The target was the bacterial enzyme 7,8-dihydroneopterin aldolase: MDKLIIKGLRFHGLHGVFEQEKITGNLFEVDLAFTLSLQKAGETDDLTETVDYAKARSFVEEIIKSSPMNLIETISLKIGEALFHEFEPDLLEVKVRKLNPPMDGETEYSEVTMQWPR

The starting binder was a nanobody: EVQLVESGGGVVQPGGSLRLSCAASGFISDILAMYWYRQAAGIERELIARIFSSGNTDYVDSVKGRFTISRDNSENTMYLQMNSLRAEDTGLYYCAKLHFPPGSVSLEKIWGQGTLVTVSS

The site was mostly helical. The binder's CDR1 and CDR2 loops gathered around target Ser58, Phe59 and Glu62, while CDR3 lay against target Ile63 and the stretch from Leu77 to Glu86. Numbering runs sequentially along each chain and follows no antibody scheme. All structures and effects described here are model predictions, untested by experiment.

In the first trial, the model suggested that mutating serine 53 to asparagine enhanced recognition of the target. The CDR2 serine had rested against target Glu62 and hydrogen-bonded to it, whereas Asn53 reached it through a backbone hydrogen bond. Binder Phe52 and Ser54 also gained contacts with that glutamate, which may have outweighed losses at target Lys55, Ser58 and Glu86. This variant became the working design.

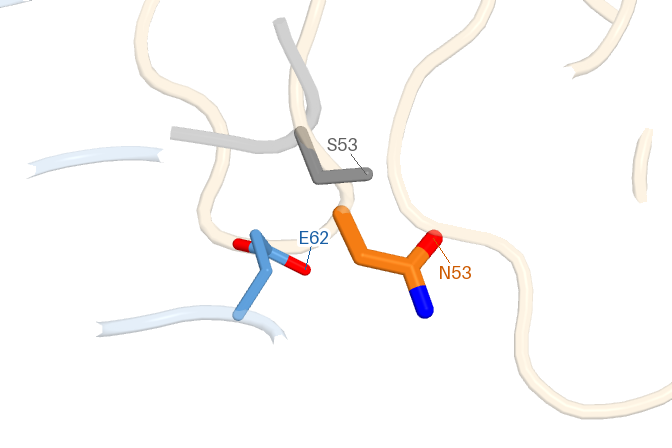
Serine 53 to asparagine beside target Glu62, with the old side chain in gray, the new in orange and the target in blue. Dashes in these pictures mark polar contacts in a single prediction; the text counts only contacts that most of the models share.

Arginine 50 to lysine, asparagine 53 to tryptophan and serine 104 to glycine came next, and together they sharply reduced predicted binding. Binder Arg50 had formed a salt bridge with target Glu86. A shorter lysine might miss that partner, or tryptophan might crowd target Glu62, but the variant could not be placed reliably and no single mutation could be blamed. All three were dropped.

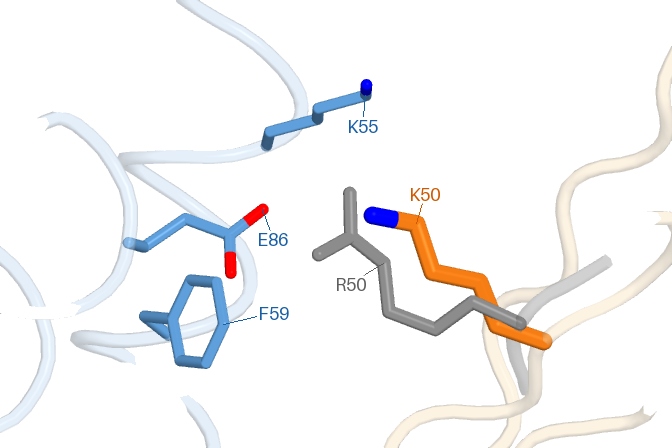
Arginine 50 to lysine, with target Lys55, Phe59 and Glu86.

The computed outcome of serine 104 to threonine was no real change in binding. Both residues only grazed target Lys78 from CDR3, apparently leaving the added methyl group little to do. Ser104 stayed.

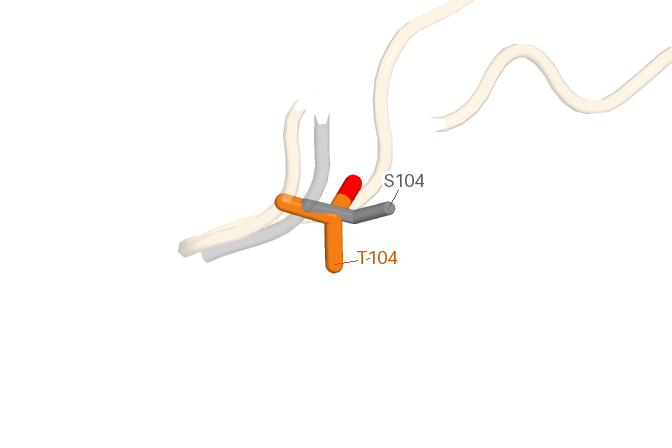
Serine 104 to threonine, with no target residue near enough to be drawn.

With tyrosine 35 to tryptophan, phenylalanine 52 to tyrosine and lysine 109 to leucine, the modelled interface was far worse than that of the working design. Binder Tyr35 and Lys109 had been marginal contacts, while Phe52 had nestled against target Ser58, Phe59 and Glu62. An extra hydroxyl might fit poorly there, though three simultaneous mutations and no dependable structure left the cause open. None was kept.

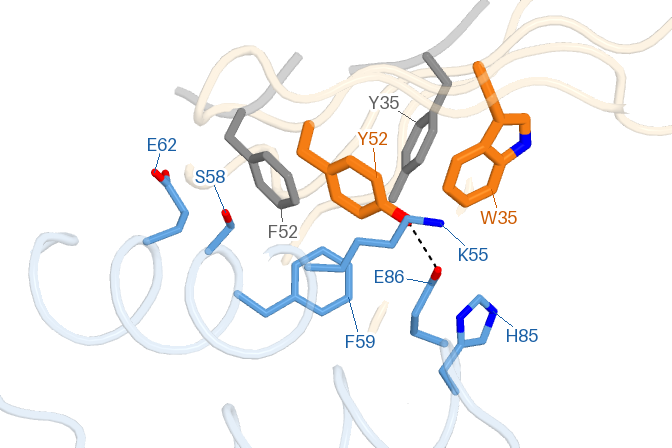
Phenylalanine 52 to tyrosine and tyrosine 35 to tryptophan, with target residues including Ser58, Phe59, Glu62 and Glu86.

After serine 54 to asparagine, the binder was predicted to hold the target more loosely than the working design did. In CDR2, Asn54 traded the serine's hydrogen bonds to target Glu62 for bonds to target Ser58 and Glu61. Binder Phe52 and Asn53 also lost their hold on target Glu62, suggesting that the new bonds had drawn the loop away from a more useful partner. The mutation was discarded.

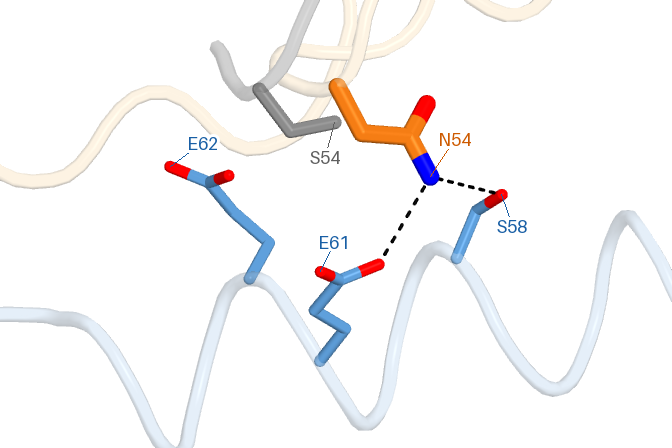
Serine 54 to asparagine, with target Ser58, Glu61 and Glu62.

For the leucine 107 to asparagine variant, predicted binding persisted essentially unchanged. The CDR3 leucine had covered target Glu81, Ala82 and His85, and asparagine merely brushed the first two. The contacts did not explain why this cost so little. Leu107 remained.

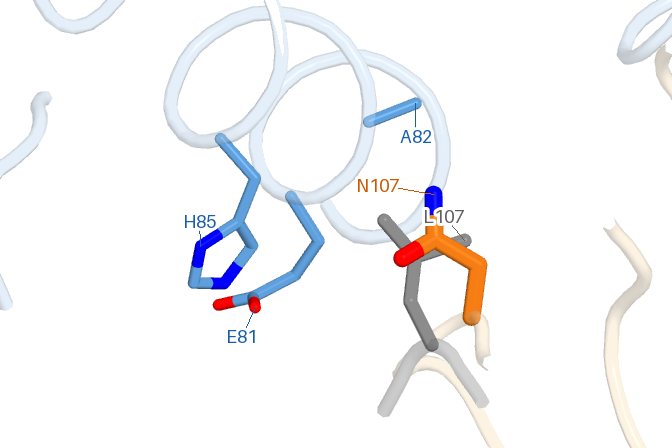
Leucine 107 to asparagine, with target Glu81, Ala82 and His85.

The model suggested that serine 54 to leucine greatly enhanced recognition. Leu54 gave up the serine's side-chain hydrogen bond but kept the backbone bond to target Glu62, and it packed against target Glu61, Glu62 and Lys65. Glutamate and lysine carry their charges on hydrocarbon stems, which can make a good surface for a nonpolar side chain. Leucine probably used that surface while preserving the loop contacts that asparagine had disturbed. It entered the working design.

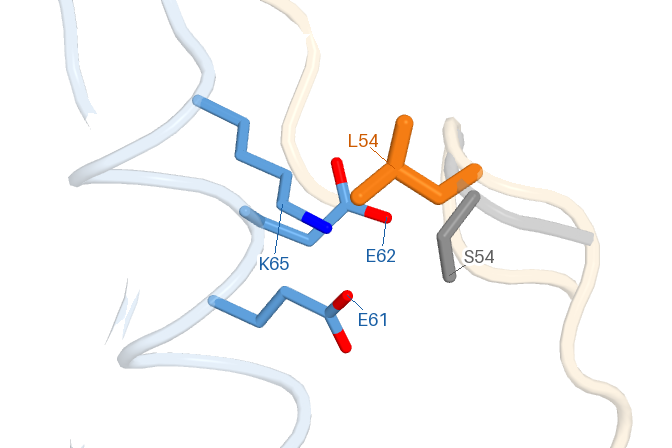
Serine 54 to leucine, with target Glu61, Glu62 and Lys65.

Binding after asparagine 56 to serine was, by prediction, about the same. The shorter CDR2 side chain lost a hydrogen bond to target Ser58. Such bonds can be worth little when water is able to replace them. The working design kept Asn56.

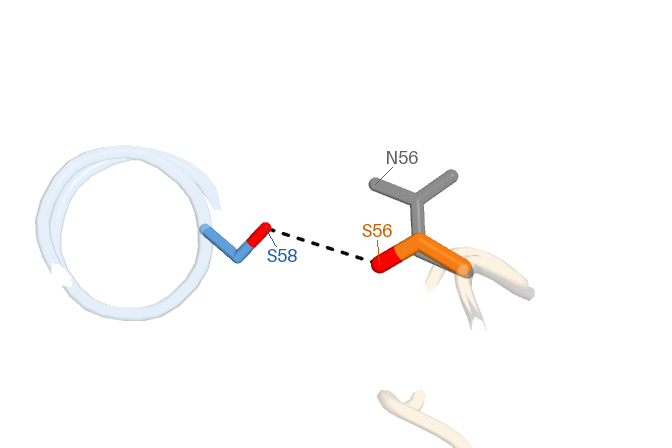
Asparagine 56 to serine, with target Ser58.

The expected outcome of combining aspartate 30 to serine, phenylalanine 52 to isoleucine and phenylalanine 100 to asparagine was a large loss of binding. Binder Asp30 had hydrogen-bonded to target Ser67, and the two rings had leaned on target Phe59 and Ile63, respectively, among other residues. No trustworthy complex emerged, plausibly because all three loops lost support at once. The set was rejected.

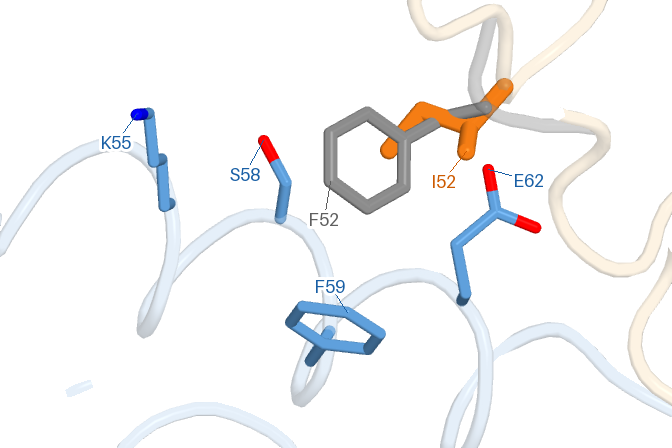
Phenylalanine 52 to isoleucine, overlaid on the earlier design's pose, with target Lys55, Ser58, Phe59 and Glu62.

With leucine 32 to isoleucine, asparagine 56 to arginine and serine 106 to arginine, the modelled interface was better than that of the working design. In CDR1, Leu32 had by then packed only against target Ile63, whereas Ile32, branched nearer its backbone, met target Phe59 and Glu62. Binder Arg56 exchanged the bond to target Ser58 for contact with target Ala54. Binder Arg106 just reached target Glu81, to which its neighbour Leu107 gained a backbone hydrogen bond. This trial could not apportion the credit, and all three mutations were carried forward.

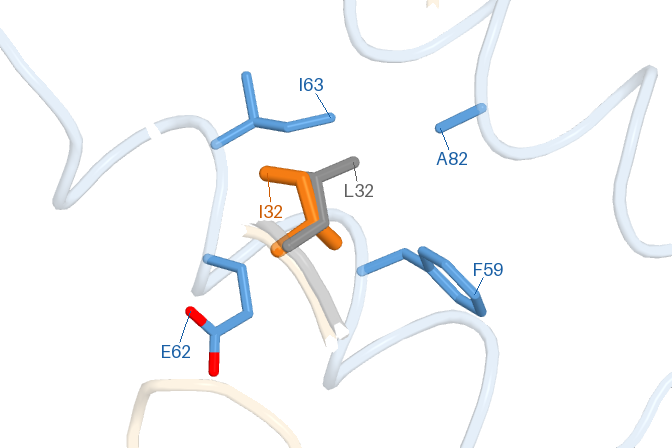
Leucine 32 to isoleucine, with target Phe59, Glu62, Ile63 and Ala82.

After arginine 106 to glycine, the binder was expected to hold on about as tightly as before. The faint contact with target Glu81 vanished, as did the backbone bond from binder Leu107, so neither seemed important. Arg106 was left in place.

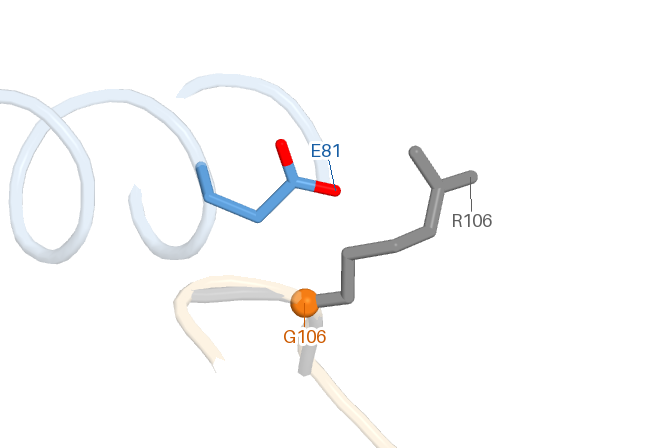
Arginine 106 to glycine, with target Glu81.

For the variant combining aspartate 30 to histidine, isoleucine 31 to histidine and phenylalanine 52 to leucine, predicted binding deteriorated severely. The binder shifted, with its His31 settling against target Ser58 and Phe59, where its Phe52 had been, and its Leu52 only skimming target Glu86. The bonds to target Ser67 disappeared, and binder Phe100 left target Ile63. The new contacts apparently failed to compensate, and the variant was set aside.

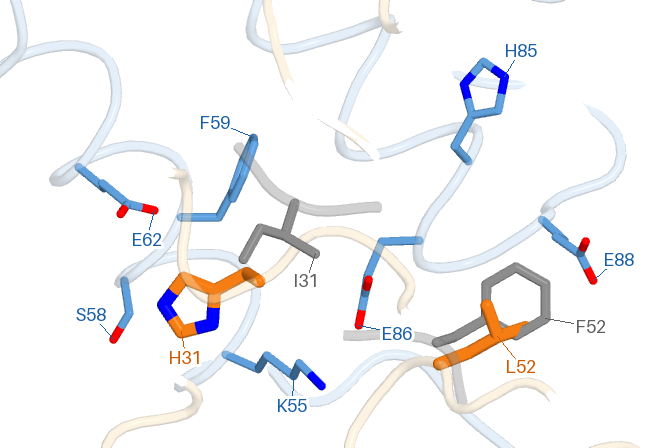
Phenylalanine 52 to leucine and isoleucine 31 to histidine, with the old binder overlaid on the new pose near target Ser58, Phe59, Glu62 and Glu86.

The model suggested that returning arginine 56 to asparagine did not appreciably affect recognition. Contact with target Ala54 gave way to the earlier hydrogen bond to target Ser58, and Arg56 was retained. Since each recently added arginine could be removed without clear cost, Ile32 looked the likeliest source of their shared gain, although it was never tested alone.

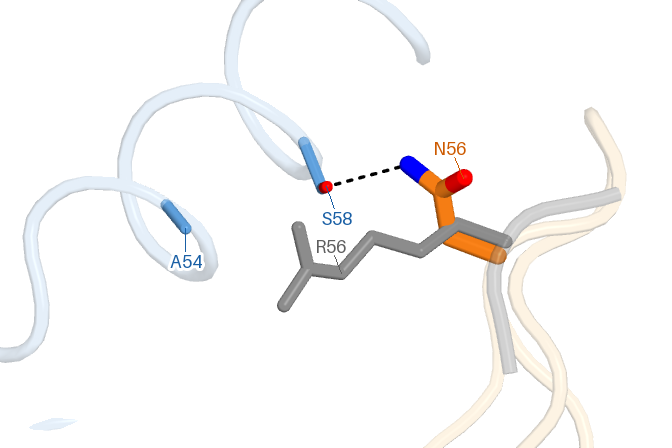
Arginine 56 to asparagine, with target Ala54 and Ser58.

Computed binding after isoleucine 32 to serine, phenylalanine 52 to methionine and leucine 54 to tyrosine was greatly reduced. Binder Ser32 hydrogen-bonded to target Glu62, binder Met52 lay against target Lys55 and Phe59, and binder Tyr54 bonded to target Glu61. However, all three positions stopped packing against target Glu62, and binder Asp30 and Asn53 lost their hydrogen bonds. The new polar contacts seemed a poor exchange for that close fit, and the working design stood.

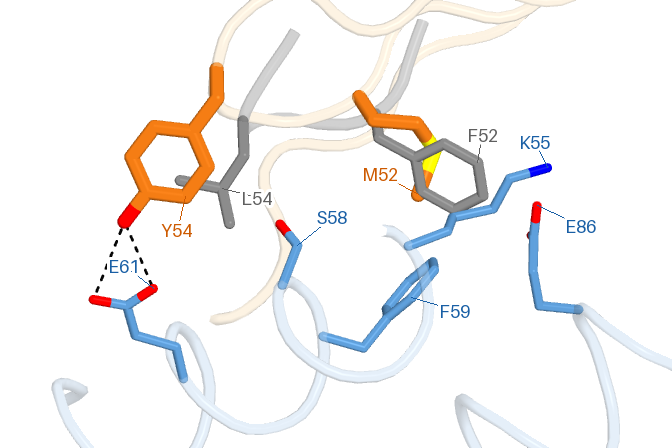
Phenylalanine 52 to methionine and leucine 54 to tyrosine, with the old binder overlaid on the new pose near target Lys55, Phe59 and Glu61.

The predicted outcome of phenylalanine 100 to leucine was a large loss of binding. The CDR3 ring had spanned target Ile63 and Lys78, but leucine reached only the lysine. Binder Leu107 also came away from target Glu81 and His85, and a new salt bridge from binder Arg106 to that glutamate did not rescue the variant. Because leucine is also hydrophobic, the ring's reach and shape were probably what mattered. Phe100 stayed.

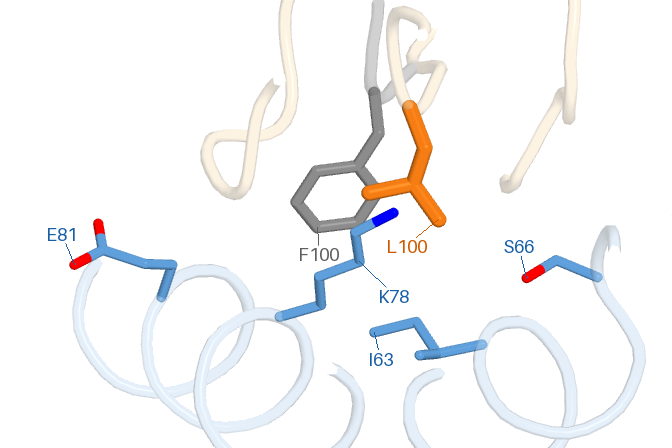
Phenylalanine 100 to leucine, with target Ile63, Ser66, Lys78 and Glu81.

With aspartate 58 to asparagine, the modelled interface was about equal to that of the working design. Binder Asp58, in CDR2, had begun with a salt bridge to target Lys55, but by this stage it made only glancing contact, as did asparagine. Its charge therefore seemed dispensable, and the mutation was not adopted.

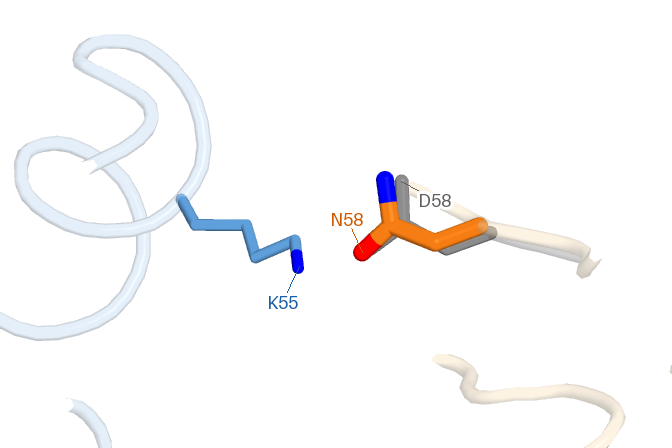
Aspartate 58 to asparagine, with target Lys55.

The best design overall was the working design from the tenth trial, carrying Ile32, Asn53, Leu54, Arg56 and Arg106. It was predicted to bind far better than the start, with a confidently modelled interface.

Its sequence was: EVQLVESGGGVVQPGGSLRLSCAASGFISDIIAMYWYRQAAGIERELIARIFNLGRTDYVDSVKGRFTISRDNSENTMYLQMNSLRAEDTGLYYCAKLHFPPGSVRLEKIWGQGTLVTVSS

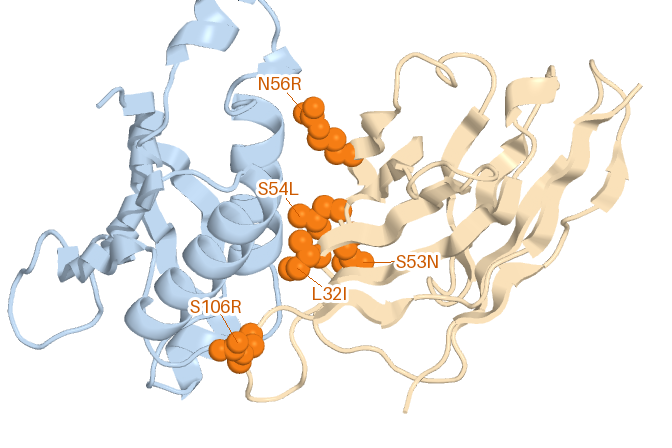
The whole final complex, with the target in pale blue, the binder in pale orange and side chains that differ from the start as orange spheres.

Taken together, the predictions favored a binder that surrounded target Glu62 with nonpolar packing and backbone hydrogen bonds. Single mutations supported asparagine at binder position 53, leucine at 54 against the stems of the target's charged residues, and phenylalanine at 100 bridging target Ile63 and Lys78. Evidence for binder Ile32 and Phe52 was less direct: every variant that replaced Phe52 fared far worse, but each carried other mutations. Binder Asp30 and Arg50 supplied polar links to target Ser67 and Glu86 that were likewise never tested alone, while binder positions 56, 58, 104, 106 and 107 tolerated the substitutions tried. The predictions argued against shrinking the ring at position 100, drawing CDR2 away from target Glu62, or giving up close packing for extra hydrogen bonds or a salt bridge.